User: The target is a cupin domain-containing protein from Phascolarctobacterium.

Target sequence: MAAAVGMLLVCNVAAAETAELQTVTKAGSNATVQANPKNFTGTAWVTSLFSANSPSKTYAAVVSFTPGARTNWHIHSTGQSLIVTEGFGYTQEWGREIVVLYPGDVVWCPPGVKHWHGASSNTSMSHIAVSEVSDKGVTWLEPVTDRQYPK

Starting minibinder: SELDRFLRGLSRDEAVELFVEVLRELERSGLSPLEKMRQMRALLRRMGADDPDDNRAAMGVVQGFILFGADLDAAAEALADIVVAAVRRQQ

Modelled complex:
């Protein structure tokens, strides 16, 4: 089984992609998947918006947090933009003050910067996350403790 | 091809087992996230998700797993559902 799976992956490498036409992905058509609690405290949901493809390395998803839920501390090797769409939340760069997030706010976390983000303790929060796929991807670190989280 | 016919003939449970093994292998592989995405896109097309809407939906699940830490077993179940439904529509 493992050897056959390895052959499938290797045989699919370097498949050429043709030029793409414009597409429209209708709202609600992509699946929502619960975030793995290994990388999140509380309950969060991820709904893909678009994936990296041959000419573009950008990707985006909506991440929705229940009250009190948040990511672990983490680093995006290429940086991460967040666009808050609903509810109230927080973000924090390691070593700096927590910033309250409101709908319409935009966060830019530079490459290599350790940060977290999530909902406030008494509202949900949703944001779009935009980043670029890279060789290193996302480095997930330790959970944000209740002591670190604002209350 | 014979491989394609085999892959498109899997039951839902067989497809789940395959995706569990594939996702585990990707986690172990050392491949870059971009290469993981490329390989999954190609595999999904071979398994019957070659319609753009089906492939996009499946790749959203793959992205959730690779980039956002989604649960492996849940991702495998969702991928299998998408692929099996896509194959049934082609029959």
């Amino acid at each position: 089984m493992a050897a056959a799976v390895g052959m499938l992956l290797v045989c699919n490498v370097a498949a050429a992609e043709t030029a793409e036409l414009q597409t429209v992905t209708k709202a609600g058509s992509n699946a929502t998947v619960q975030a793995n609690p290994k990388n999140f405290t509380g309950t969060a949901w991820v709904t893909s918006l678009f994936s990296a493809n041959s000419p573009s390395k950008t990707y985006a998803a909506v991440v929705s947090f229940t009250p009190g839920a948040r990511t672990n501390w983490h680093i995006h090797s290429t940086g991460q933009s967040l666009i808050v769409t609903e509810g109230f939340g927080y973000t924090q760069e390691w070593g700096r003050e927590i910033v309250v997030l409101y709908p319409g706010d935009v966060v830019w976390c530079p490459p290599g910067v350790k940060h977290w983000h999530g909902a406030s303790s008494n509202t949900s929060m949703s944001h779009i996350a935009v980043s670029e796929v890279s060789d290193k991807g996302v480095t997930w670190l330790e959970p944000v403790t209740d002591r670190q989280y604002p209350k | 091809s014979e491989l394609d016919r085999f892959l498109r003939g899997l039951s839902r449970d067989e497809a789940v087992e395959l995706f569990v093994e594939v996702l585990r292998e990707l986690e172990r592989s050392g491949l870059s996230p971009l290469e993981k995405m490329r390989q999954m896109r190609a595999l999904l097309r071979r398994m019957g998700a070659d319609d753009p809407d089906d492939n996009r939906a499946a790749m959203g699940v793959v992205q959730g797993f690779i980039l956002f830490g989604a649960d492996l077993d849940a991702a495998a179940e969702a991928l299998a559902d998408i692929v099996v439904a896509a194959v049934r529509r082609q029959q």

Model: Every structure and outcome here is predicted, with no input from binding measurements.

User: What do the binder substitutions A42→V and A57→K do?

Model: The starting binder cannot be placed reliably, so neither alanine has known contacts. The mutant is favored by the calculation and becomes the incumbent. V42 only grazes target N12, and K57 target S29 and N30, which hardly explains the gain.

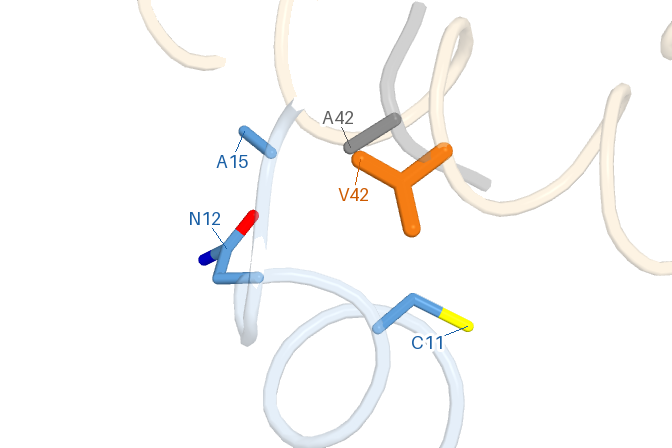
A42→V, with the old side chain gray, the new one orange, and target C11, N12 and A15 blue. Here and below, any dashes link polar atoms that lie close in one sampled model; a bond that most other predictions lack is treated as absent in the text.

User: What about L67→Y?

Model: L67, in helix 4, rests against target Y59. Tyrosine comes out far ahead in the prediction and is kept. It retains that contact and reaches target G137, suggesting that the longer aromatic side chain spans this surface better.

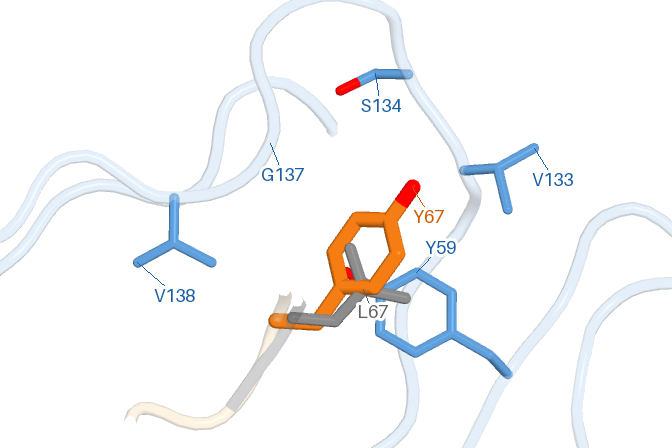
L67→Y with target Y59, V133, S134 and G137.

User: And F68→L?

Model: This loop phenylalanine contacts target V46, Y59, A60 and A61. The mutant is predicted to bind more tightly and takes over. Leucine touches only V46 and Y59, while binder Q63 trades hydrogen bonds to target S48 and A60 for one to the A52 backbone. A smaller side chain may let the neighboring helix settle better.

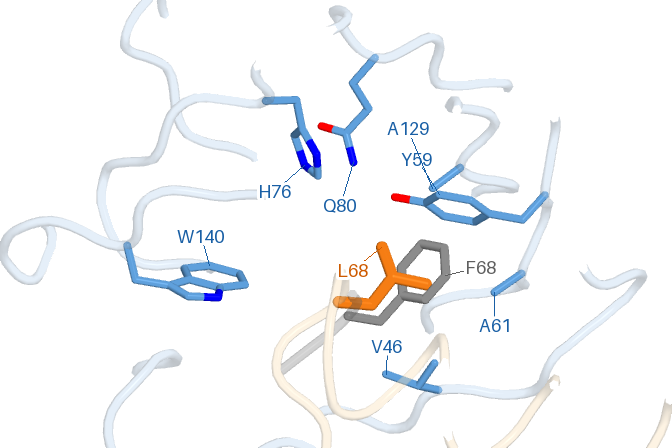
F68→L with target V46, Y59 and A61.

User: How does R38→E fare?

Model: R38, in helix 3, has no lasting target contact. The prediction is essentially unchanged, so the incumbent stays. Glutamate finds no partner either, probably why reversing the charge matters little.

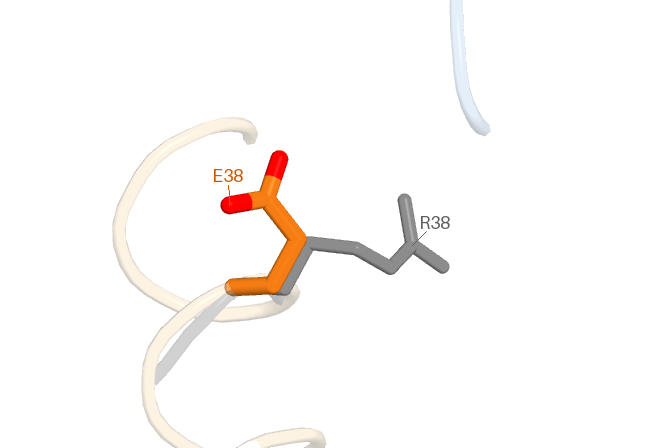
R38→E, with the old binder laid onto the new pose and no target residue near enough to draw.

User: What happens with Q63→Y and A78→M?

Model: Q63, in helix 4, lies against target S51 and Y59 and hydrogen-bonds to the A52 backbone. A78, in helix 5, skims target A31 and V33. The pair is strongly disfavored by the calculation. No reliable complex emerges; losing glutamine's hydrogen bond could be responsible, but so could the added bulk at either site.

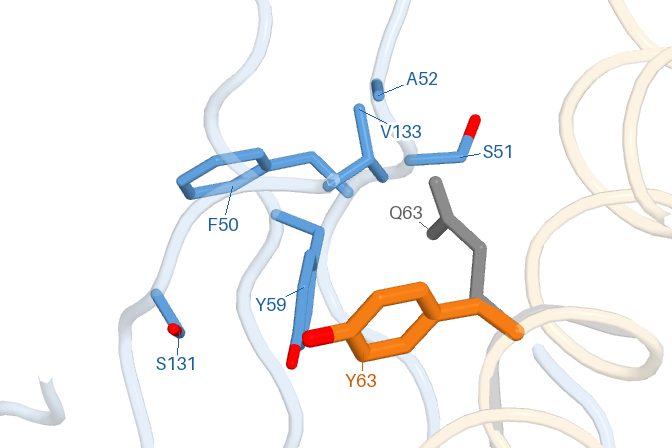
Q63→Y laid onto the earlier design's pose, with target S51, A52 and Y59.

User: And G69→M?

Model: This loop glycine shares a backbone-to-backbone hydrogen bond with target N36. Methionine is computed to be highly unfavorable. The binder's placement becomes uncertain, perhaps because the loop needs a backbone shape that glycine adopts most easily.

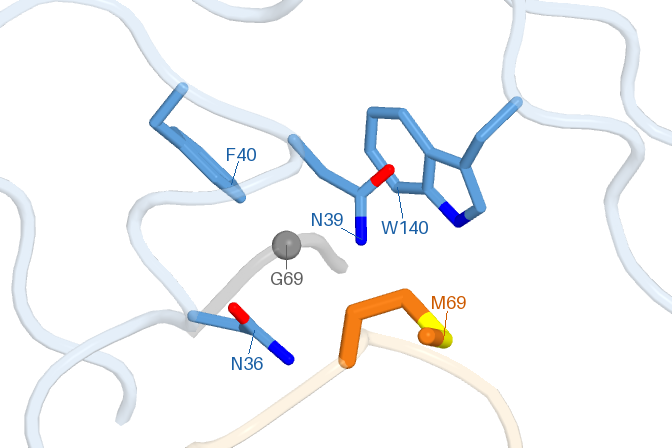
G69→M with target N36, N39, F40 and W140.

User: What about Y67→F with G69→D?

Model: In the incumbent, Y67 contacts target Y59, V133 and G137 and hydrogen-bonds to the S134 backbone, while G69 bonds to target N36. This mutant comes out far behind in the prediction. F67 loses target S134 and G137, although D69 keeps the backbone bond, hydrogen-bonds to target N39 and touches W140. The missing hydroxyl, a strained loop or both may outweigh those additions.

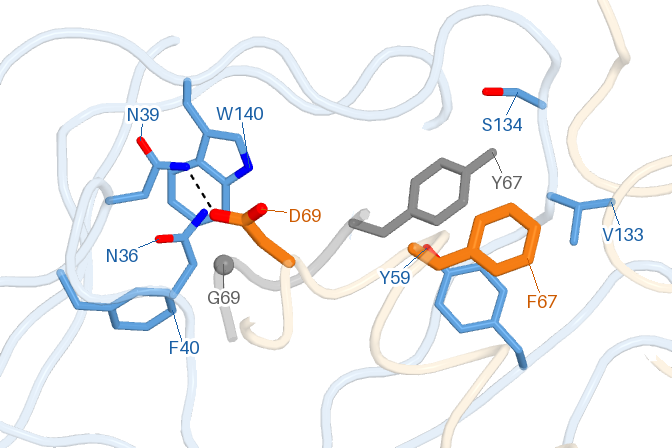
G69→D and Y67→F with target N36, N39, Y59 and S134.

User: How do L68→H and A70→V compare?

Model: Within the loop, L68 meets target V46 and Y59, and A70 meets target V33. The mutant is predicted to bind more weakly. H68 adds target A61 and V70 adds target V46, but binder Q63 loses its bond to target A52. Polar histidine may suit this greasy patch poorly, though its effect is not isolated.

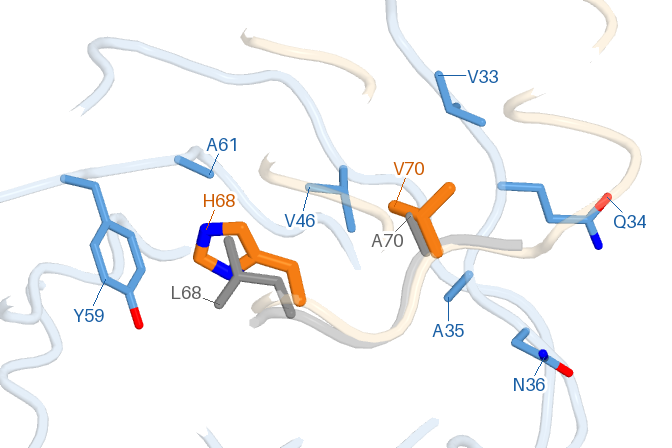
L68→H and A70→V with target V33, V46, Y59 and A61.

User: And V61→R with Q63→M?

Model: V61, in helix 4, brushes target A31 and V33, while Q63 engages target S51, A52 and Y59. The calculation heavily disfavors the combination and yields no dependable pose. Methionine cannot replace glutamine's hydrogen bonding, and arginine brings charge near nonpolar residues; either might be the cause.

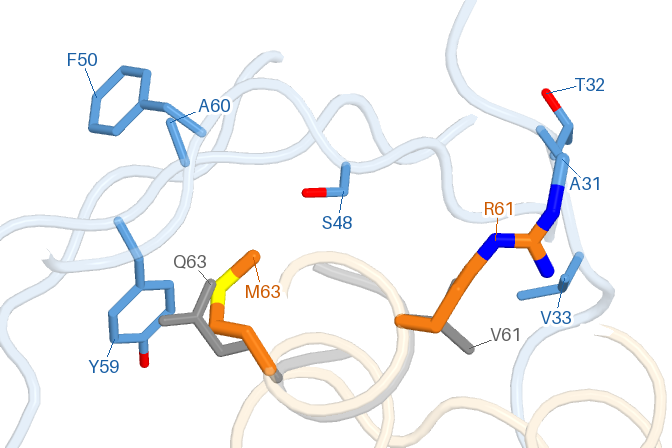
Q63→M and V61→R with target A31, V33, F50 and Y59.

User: What does G64→A do?

Model: G64, in helix 4, has only glancing contact with target V46. The mutant comes out level in the prediction and is not adopted. Alanine's methyl group sits against V46, apparently adding too little to matter.

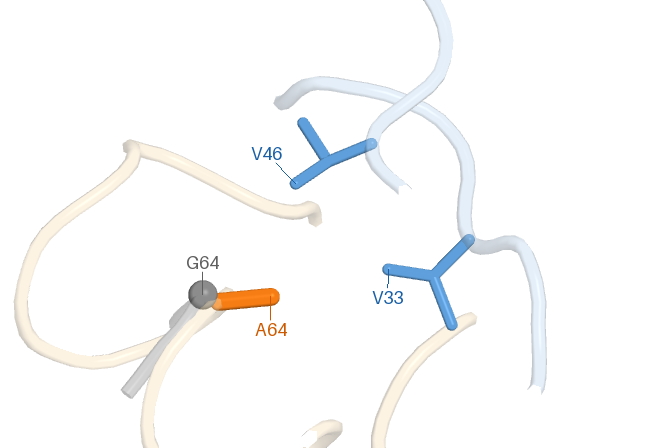
G64→A with target V33 and V46.

User: What about D73→E, A74→S and A75→V?

Model: All lie in helix 5. D73 has no persistent target partner, A74 lightly touches target V33 and Q34, and A75 grazes V33. Together the substitutions are computed to be favorable, giving a new incumbent. E73 stays free, S74 and V75 press on target V33, and S74 also hydrogen-bonds to the target Q34 backbone. That closer fit plausibly helps, though no single substitution can be credited.

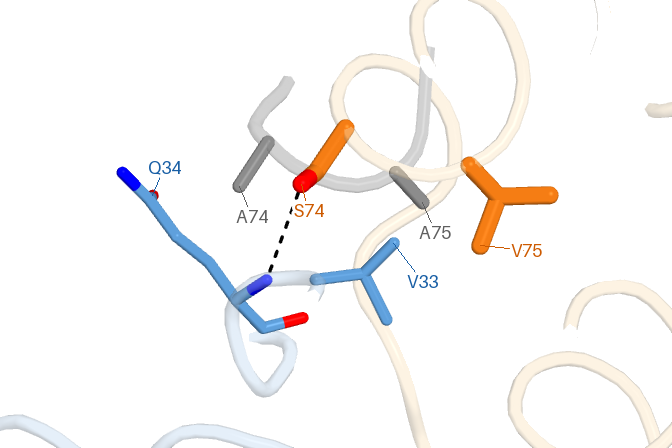
A74→S and A75→V with target V33 and Q34.

User: How does L68→F fare in this background?

Model: L68 still lies against target V46 and Y59. With phenylalanine back, the binder is predicted to bind much more weakly. The ring regains target A60 and A61, but binder S32, Q63 and Y67 lose their hydrogen bonds to target D135, A52 and S134, respectively. Q63 finds other partners, suggesting that the ring shifts the binder.

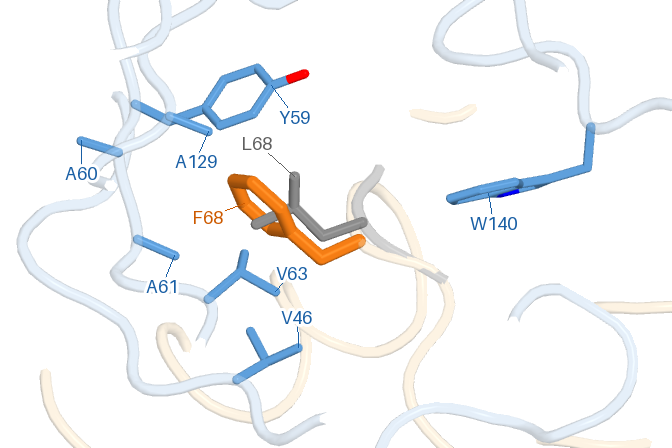
L68→F with target V46, Y59, A60 and A61.

User: And G69→F with A78→F?

Model: G69 makes the backbone bond to target N36, and A78 just reaches target A31 and V33. In the prediction, this pair falls far behind. No trustworthy contacts can be assigned; the result fits a need for glycine at 69, although F78 may contribute.

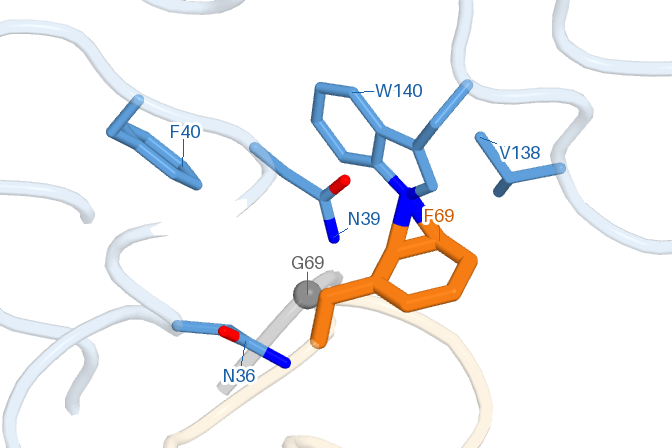
G69→F with target N36, N39, F40 and W140.

User: What about L68→W?

Model: Leucine's partners are again target V46 and Y59. Tryptophan is sharply disfavored by the calculation. It additionally reaches target A60, A61, A129 and V130, yet binder S32 and Q63 lose their bonds to target D135 and A52. As with phenylalanine, bulk here seems to disturb contacts elsewhere.

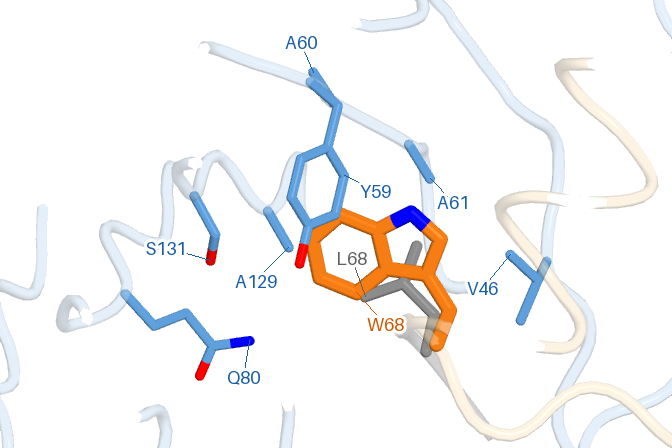
L68→W with target V46, Y59, A61 and A129.

User: And P33→N with G69→I?

Model: P33, in helix 3, leans on target D135, and G69 bonds to target N36. The mutant is computed to be very unfavorable. N33 hydrogen-bonds to target S134 and D135, and I69 keeps the backbone bond while touching target F40 and V46, but binder S32 loses target D135. Replacing proline or glycine may cost more in backbone geometry than the new contacts repay.

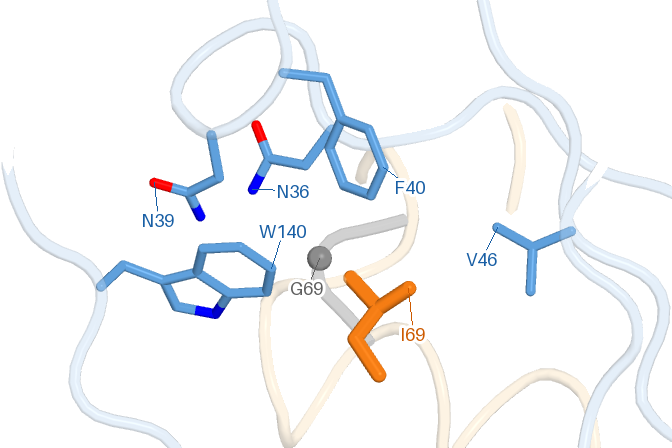
G69→I with target N36, F40 and V46.

User: Which design is best overall?

Model: The incumbent carrying A42→V, A57→K, L67→Y, F68→L, D73→E, A74→S and A75→V. It is predicted to bind far more tightly than the start, with a confidently modelled interface.

Final sequence: SELDRFLRGLSRDEAVELFVEVLRELERSGLSPLEKMRQMRVLLRRMGADDPDDNRKAMGVVQGFIYLGADLESVAEALADIVVAAVRRQQ

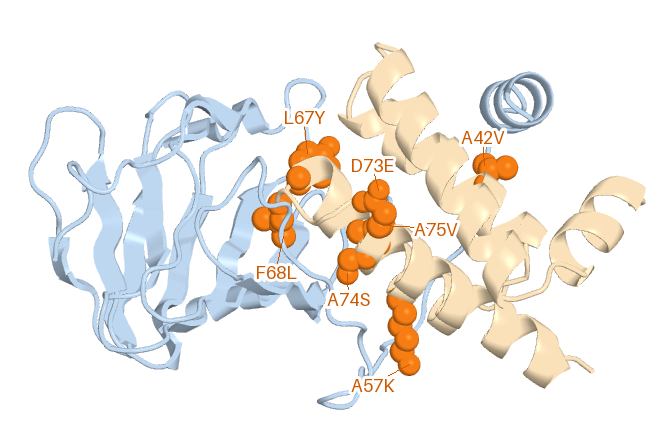
The final complex, with the target pale blue, the binder pale orange and side chains that differ from the start as orange spheres.

User: What does this target want from a binder?

Model: The predictions favor an interface built around helix 4, the following loop and the start of helix 5. They prefer tyrosine at 67, lying against target Y59 and bonding to the S134 backbone; leucine at 68, against target V46 and Y59; and glycine at 69, beside target N36. Combined substitutions also support glutamine at 63 and serine at 74 for hydrogen bonds to the target backbone, and valine at 75 against target V33.

The calculations argue against rings at 68, side chains at 69 and, less certainly, replacing Q63. Extra contacts are a poor guide here, since several mutants gain them, lose existing hydrogen bonds and come out behind.